The target is the molecular chaperone IbpA (HSP20 family) from Tenuibacillus multivorans.

Target sequence: MELINDFFQSKHHQSLMHNIDQIFQPNQKIIPIDISENRSFFIITATLAGIPKENINLELMGDQLIININHKNNPYEKRKVDLPSYVTPNGMKARHRDGILQIKFPKIKGESIEIN

Starting nanobody, numbered sequentially along the chain: QVQLQESGGGLVAAGGSLRLSCAASGNVSSIYSVGWYRQAPGKERELVASIRSDGGTNYADSVKGRFTISRDNAKNTVYLAMASLKPEDTAVYYCAAIDRSVPVKIPIDGEPEPYWGQGTQVTVSS

Computed backbone of the complex, before any changes:
């Protein structure tokens, strides 16, 4: 009985992870991003090999960075990245080189602060 | 549409103090962030300090401990208090605002296009 349940749960877990992947990527790819920080900056990096910079559209809308790839042969879904409360859009910069998009936001006082 | 007006610049001796004001008018309820920038002759414009609508601040290393950014929400005004002024602080000072309710395009290899003030001159004599 328990061995049968163990097999069932293993299959159910695999099926669930497959279903989650399909839900998040229906007909378009999600733009892959990496988020990193140093003392001064919050950094968003996207590797967009083969995508020219003229096909990359960046917008700020409030506290969201919006990345849109407008390329006929590229099925990427628009990506919205929530910005943390400790960054400022003043002094932010975006650059694209060798298929790598990097977006830097200055940090407020160089750190994330919560009272605890 | 947001309009920004700087004031408070002038001539001051080294070691002195000034307070700059950035008064915002127009559709100001959605201003997300205000920054003070400066541009000296022959140099690029640089961010000096910024303040978010929630009060978070950021300062350039060259002004930390000497400059303080603050705001008065009732007056829709952001201040830059400048103390211990040095001749290298001589520049035209600009305020700039980013509105959270309006999409702001970000050029690749560039900076966002905020609303800019007209600028106010600060001259620090030695």
């Amino acid at each position: 009985m328990e061995l049968i349940n163990d097999f069932f749960q293993s299959k159910h877990h695999q099926s669930l992870m497959h279903n989650i992947d399909q839900i998040f990527q229906p007909n378009q790819k999600i733009i892959p991003i990496d988020i990193s920080e140093n003392r001064s900056f919050f950094i968003i990096t996207a590797t967009l090999a083969g995508i020219p910079k003229e096909n990359i559209n960046l917008e700020l809308m409030g506290d969201q960075l919006i990345i849109n790839i407008n390329h006929k042969n590229n099925p990427y879904e628009k990506r919205k990245v929530d910005l943390p409360s400790y960054v400022t859009p003043n002094g932010m910069k975006a650059r694209h080189r060798d298929g790598i998009l990097q977006i830097k936001f200055p940090k407020i006082k160089g750190e994330s602060i919560e009272i605890n | 549409q947001v309009q920004l007006q700087e004031s408070g610049g002038g001539l001051v001796a080294a070691g002195g103090s000034l307070r700059l004001s950035c008064a915002a008018s127009g559709n100001v309820s959605s201003i997300y962030s205000v920054g003070w920038y400066r541009q000296a002759p022959g140099k690029e414009r640089e961010l000096v300090a910024s303040i978010r609508s929630d009060g978070g601040t950021n300062y350039a290393d060259s002004v930390k401990g000497r400059f303080t950014i603050s705001r008065d929400n009732a007056k829709n005004t952001v201040y830059l208090a400048m103390a211990s002024l040095k001749p290298e602080d001589t520049a035209v000072y600009y305020c700039a605002a980013i509105d959270r309710s309006v999409p702001v395009k970000i050029p690749i290899d560039g900076e966002p296009e905020p609303y800019w003030g007209q600028g106010t001159q600060v001259t620090v004599s030695s």

All structures and outcomes described here are model predictions, and none has been tested by experiment.

## Design 1: G35R

G35R, in CDR1, gives a poorer predicted binder than the starting design. Like the glycine, Arg35 only grazes target Asn90, while binder Ser33 loses its packing on target Pro89, and binder Leu47 and Ser50 lose theirs on Asn90. The long side chain probably crowds its neighbours.

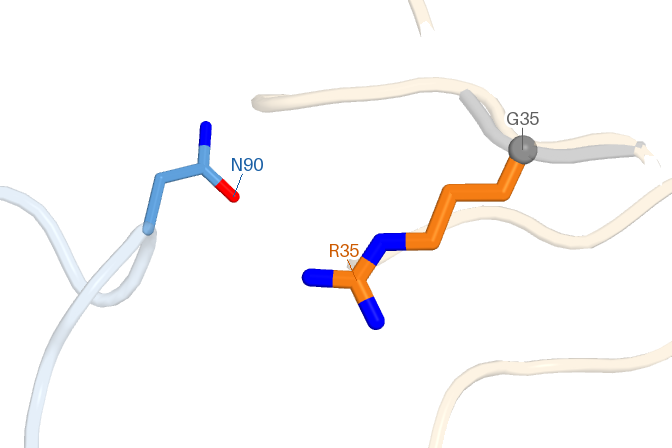
G35R near target Asn90, with the old binder overlaid on the new pose; the old side chain is gray, the new one orange and the target blue. Dashes in these pictures mark polar contacts in a single prediction; the text goes by what most predictions agree on, which may be fewer bonds.

## Design 2: S50D, V102N, D109Y

With S50D, V102N and D109Y, the modelled interface deteriorates. In CDR2, Asp50 adds a hydrogen bond to target Asn90, while CDR3 position 102 remains peripheral. Tyr109 trades a salt bridge with target Lys53 for packing on Arg95, and binder Thr57 and Asn58 lose hydrogen bonds to the target backbone. No single mutation can be blamed.

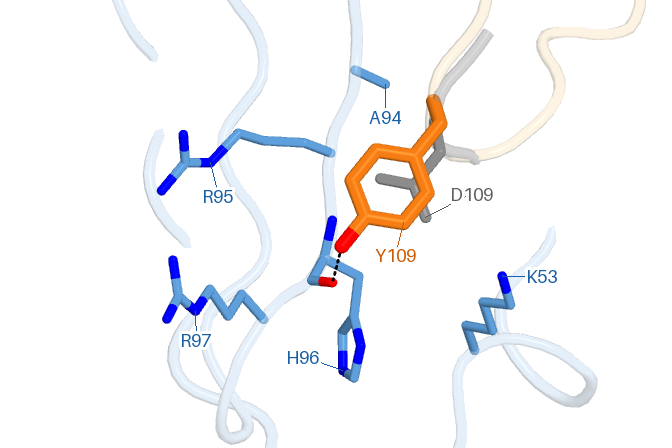
D109Y with target Lys53 and Ala94 to Arg97.

## Design 3: G35N, G56N, E111I

The combination of G35N, G56N and E111I is far inferior by the score. Asn35 merely brushes target Thr88, Asn56 makes no stable contact, and Ile111 cannot replace the glutamate's salt bridge to target Lys93. The binder shifts, and its Tyr32 and Ser33 come off target Pro89.

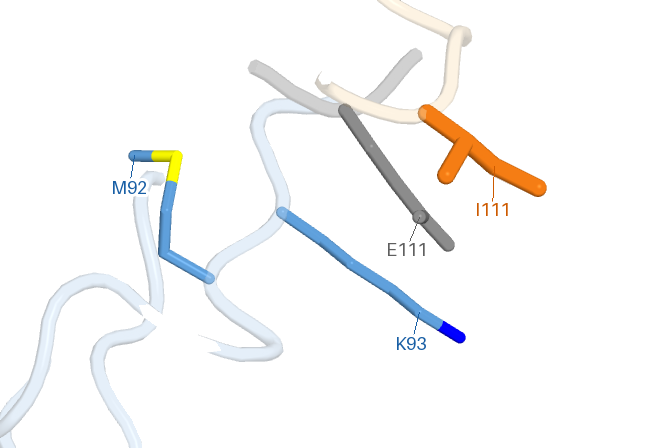
E111I with target Met92 and Lys93.

## Design 4: G35Q

G35Q alone makes the modelled interaction much weaker. Gln35 gains a hydrogen bond to target Asn90, but the binder moves, breaking the Ser33 bond to that residue and the CDR1 packing on target Pro89. Even a side chain that finds a partner seems too large here.

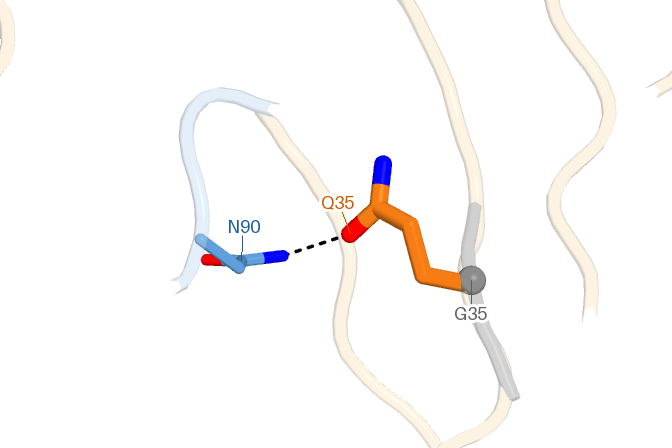
G35Q beside target Asn90, with the old binder overlaid on the new pose.

## Design 5: V104F, D109Q

V104F with D109Q yields a poorer predicted binder. Phe104 keeps the backbone hydrogen bond to target Leu60 and adds packing there. Neutral Gln109, however, gives up the salt bridge to target Lys53 and the bonds to Ala94 and His96, and binder Glu111 parts from target Lys93. These losses may outweigh the packing.

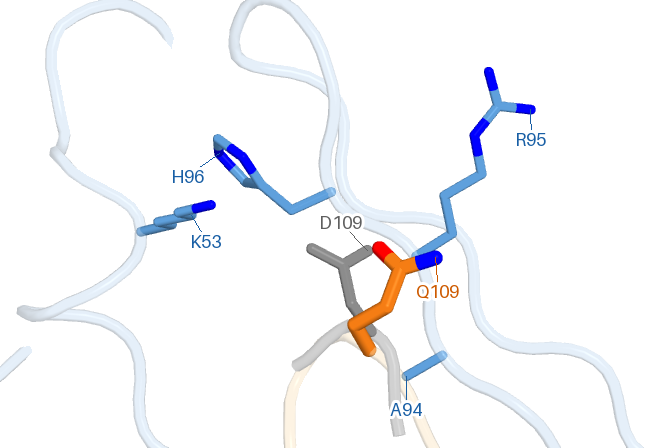
D109Q with target Lys53, Ala94, Arg95 and His96.

## Design 6: V104D

V104D is inferior by the score. The backbone bond to target Leu60 survives and contacts appear elsewhere, so the contacts do not explain the decline. A carboxylate may be costly beside this nonpolar leucine.

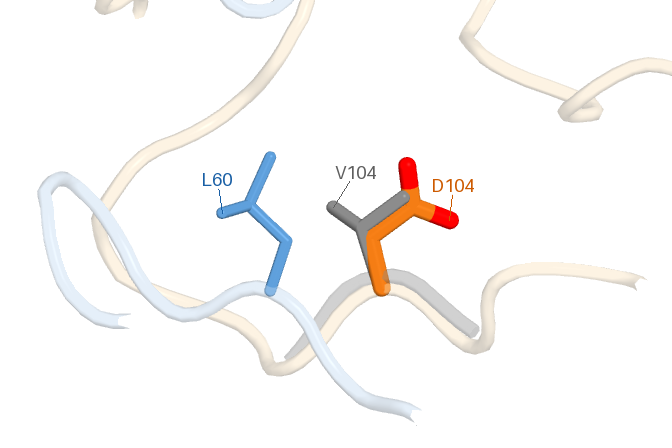
V104D beside target Leu60.

## Design 7: G56N, K105I

The modelled interaction gets weaker with G56N and K105I. Both turn glancing contacts into packing, Asn56 on target Ile108 and Ile105 on target Glu59, although binder Ser33 leaves target Pro89. Removing a positive charge near Glu59 could contribute, but the pair is not separated.

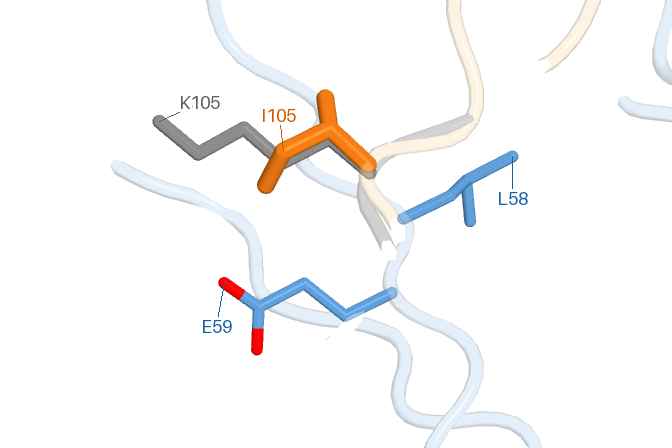
K105I with target Leu58 and Glu59.

## Design 8: Y32Q, I108L

Y32Q and I108L improve the modelled interface, and this design becomes the incumbent. In CDR1, Gln32 still packs on target Pro89 and adds hydrogen bonds to Asp63 and the Gly62 backbone. In CDR3, Leu108 retains its packing on target Lys53, Ile56, Leu58 and His96, reaches Leu101, and pairs backbones with Arg95 and His96, although binder Asp109 loses its bond to target Ala94. Either mutation could account for the gain.

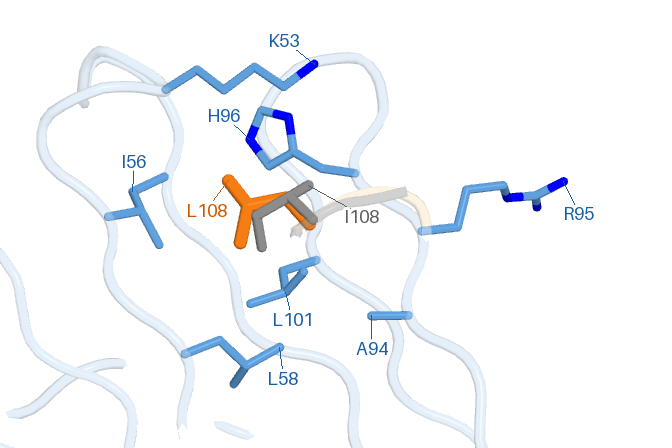
I108L with target Lys53, Ile56, Leu58, Ala94 to His96 and Leu101.

## Design 9: P114Q

P114Q gives a better predicted binder and is carried forward. The CDR3 proline had no stable target contact, whereas the glutamine's amide forms a hydrogen bond with target Asn90. This may offset small packing losses elsewhere, though removing proline also frees the backbone.

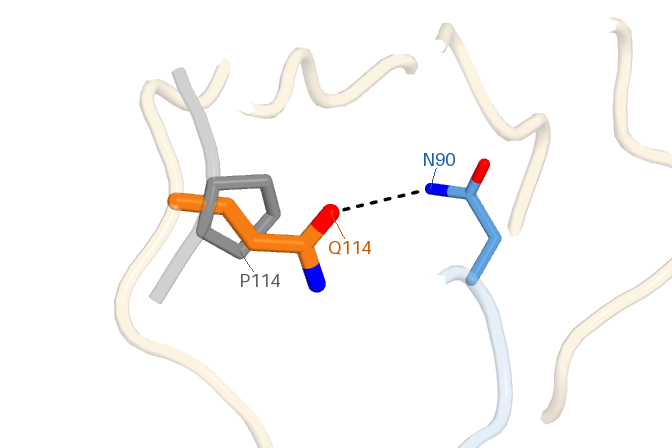
P114Q beside target Asn90.

## Design 10: T57K

T57K is about level with the incumbent by the score and is not retained. Lys57 loses the threonine's bonds to the backbones of target Lys109 and Gly110 and its packing on Ser112. Meanwhile binder Arg52 gains a salt bridge to target Asp63, and binder Ser50 and Asn58 engage target Thr88, which may compensate.

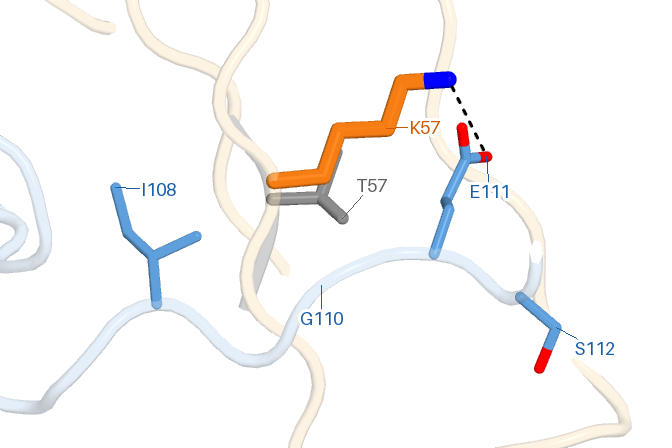
T57K with target Ile108 and Gly110 to Ser112.

## Design 11: D109S

D109S leaves the modelled interaction essentially unchanged, so the incumbent stays. Serine drops the hydrogen bond to the target His96 backbone, and the pose shifts. The incumbent's Asp109 already lacks the salt bridge to target Lys53, so there may be little to lose.

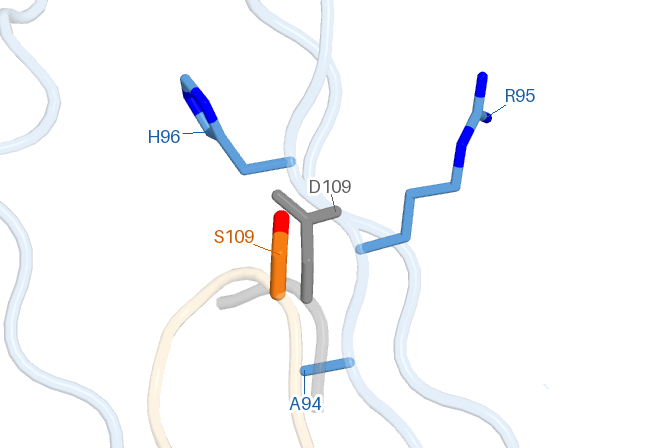
D109S with target Ala94 to His96, the old binder overlaid on the new pose.

## Design 12: G35L, D109Y

With G35L and D109Y, the modelled interface deteriorates sharply. No reliable pose emerges, so contacts cannot be compared. The result fits the earlier signs of crowding at binder position 35, although Tyr109 may contribute.

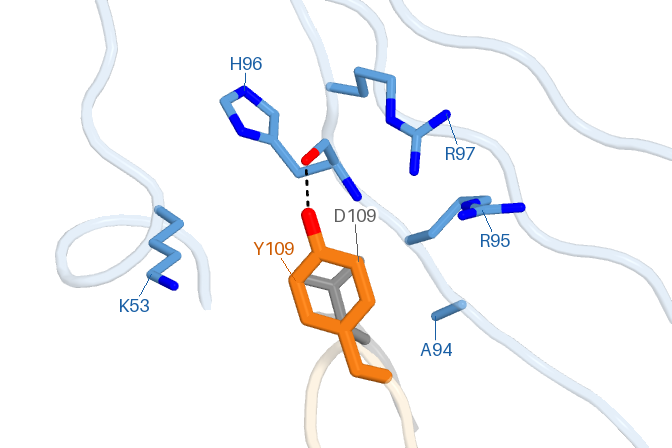
D109Y with target Lys53 and Ala94 to Arg97.

## Design 13: S50T, R100N, V104L

S50T, R100N and V104L together make a poorer predicted binder. Thr50 hydrogen-bonds to target Asn90, Asn100 bonds to target Gly62, and Leu104 matches the valine's contacts with target Leu60. Yet binder Gln32 loses its bonds to Gly62 and Asp63, suggesting that Asn100 competes for the same loop.

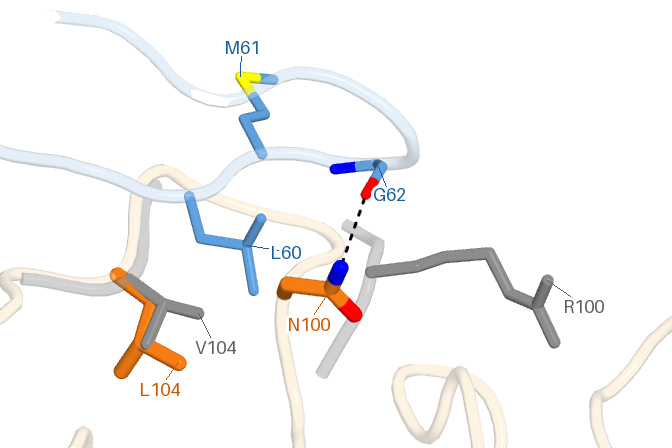
V104L and R100N with target Leu60, Met61 and Gly62.

## Design 14: V102F, G110Y, P112L

The modelled interaction becomes much weaker with V102F, G110Y and P112L, all in CDR3. Phe102 remains peripheral and Leu112 packs on target Met92 as proline did, but Tyr110 loses the glycine's backbone bond to target Ala94. Binder Gln32 also releases target Asp63. Replacing both glycine and proline may disturb the shape of CDR3.

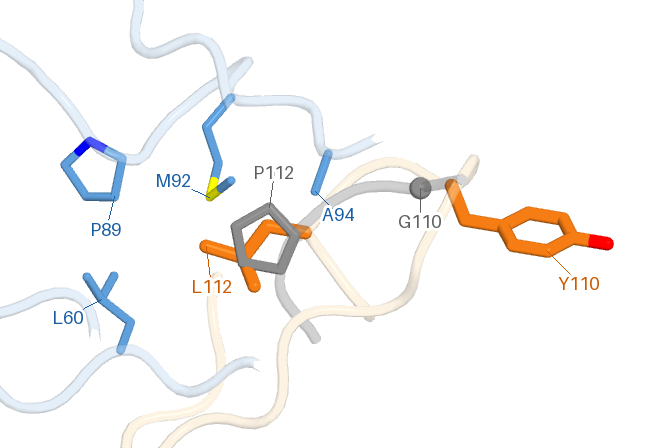
P112L and G110Y with target Leu60, Pro89, Met92 and Ala94.

## Design 15: Q32Y, R52K, L108I

Q32Y, R52K and L108I produce a design superior by the score, which becomes the incumbent. The restored Tyr32 packs on target Gly62, Asp63 and Pro89 and hydrogen-bonds to Asp63. Lys52 preserves the arginine's bonds to the backbones of target Ser85 and Val87. The restored Ile108 loses the leucine's backbone pairing, but binder Asp109 regains its bond to target Ala94. Binder Gln114 no longer bonds to target Asn90. Since two mutations are reversions, Lys52 is a plausible source of the gain, though it is not tested alone.

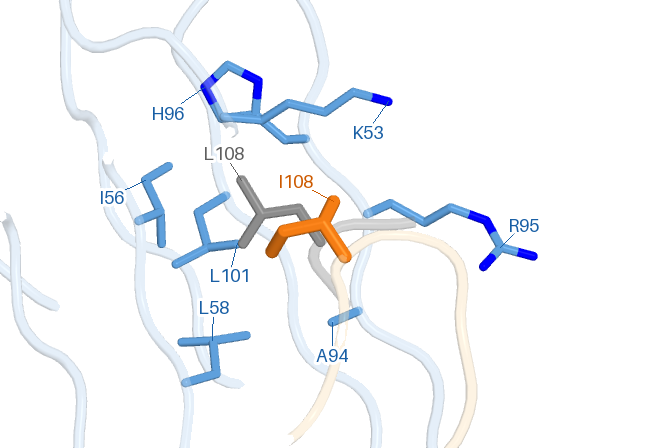
L108I with target Lys53, Ile56, Leu58, Ala94 to His96 and Leu101.

## Design 16: I51L, V104R, I106G

I51L, V104R and I106G give a far poorer predicted binder, with no dependable pose. In the incumbent, Ile51 makes no stable target contact, whereas Ile106 packs on target Leu58, Glu59, Leu60 and Met92. Deleting that hydrophobic side chain is a likely cause, possibly compounded by the charge at position 104.

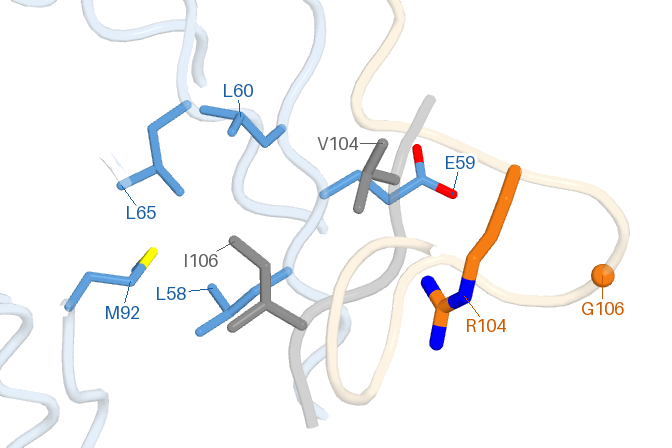
I106G and V104R overlaid on the earlier pose, with target Leu58 to Leu60, Leu65 and Met92.

## Design 17: V34S, K52R, P112L

With V34S, K52R and P112L, the modelled interface deteriorates markedly. Ser34 only skims target Asn90, as valine did. Arg52 adds packing on target Ile108 and Leu112 on target Pro89, while binder Tyr32 loses its packing on target Gly62 and Asp63. These modest changes hardly explain the size of the decline, and Ser34 might destabilise the nanobody's core.

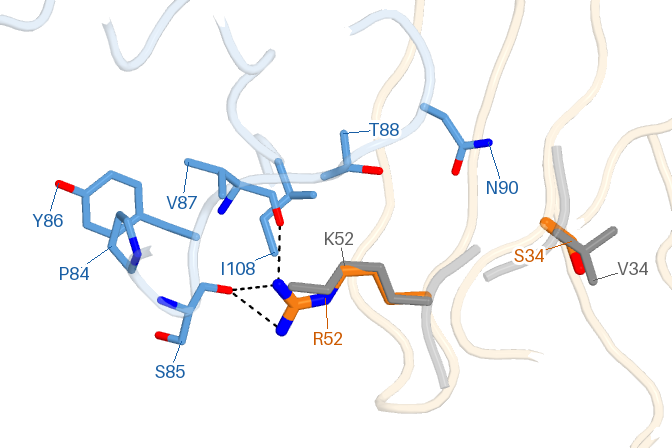
K52R and V34S with target Pro84 to Thr88, Asn90 and Ile108.

## What the target asks of a binder

Design 15 is the best overall and a far better predicted binder than the start, from which it differs only by R52K and P114Q.

Its sequence: QVQLQESGGGLVAAGGSLRLSCAASGNVSSIYSVGWYRQAPGKERELVASIKSDGGTNYADSVKGRFTISRDNAKNTVYLAMASLKPEDTAVYYCAAIDRSVPVKIPIDGEPEQYWGQGTQVTVSS

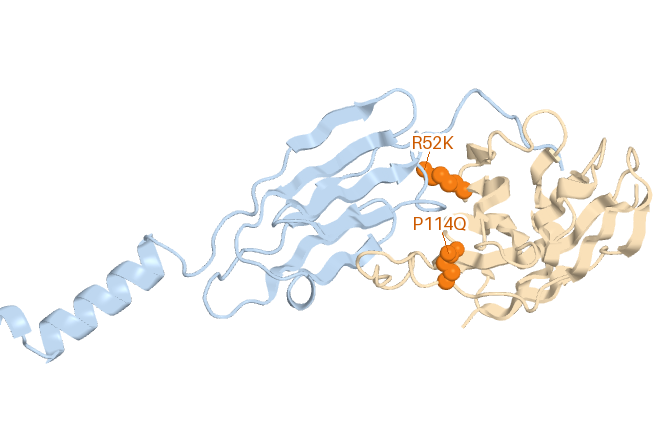
The final complex, with the target pale blue, the binder pale orange and side chains that differ from the start as orange spheres.

The predictions favor a CDR3 that pairs backbones with the target's strands, through Val104 with target Leu60, Ile106 with Leu58, and Asp109 with Ala94. Binder positions 106 and 108 suit branched hydrophobic side chains, and Pro112 covers target Met92. Asp109 can form a salt bridge with target Lys53, although serine is tolerated where that bridge is already absent.

At the target's loops, the predictions favor polar binder residues around Asn90 (Ser33 and Tyr37), packing on Pro89 (Tyr32 and Ile98), and a residue at position 32 that can hydrogen-bond to Asp63. Lysine at position 52 donates bonds to the backbones of target Ser85 and Val87, and glutamine is preferred to proline at 114.

The clearest things to avoid in the binder are any enlargement of Gly35 and an acidic residue at 104. Removing the Ile106 side chain or replacing Gly110 or Pro112 also appears risky, though that evidence comes only from combined mutations.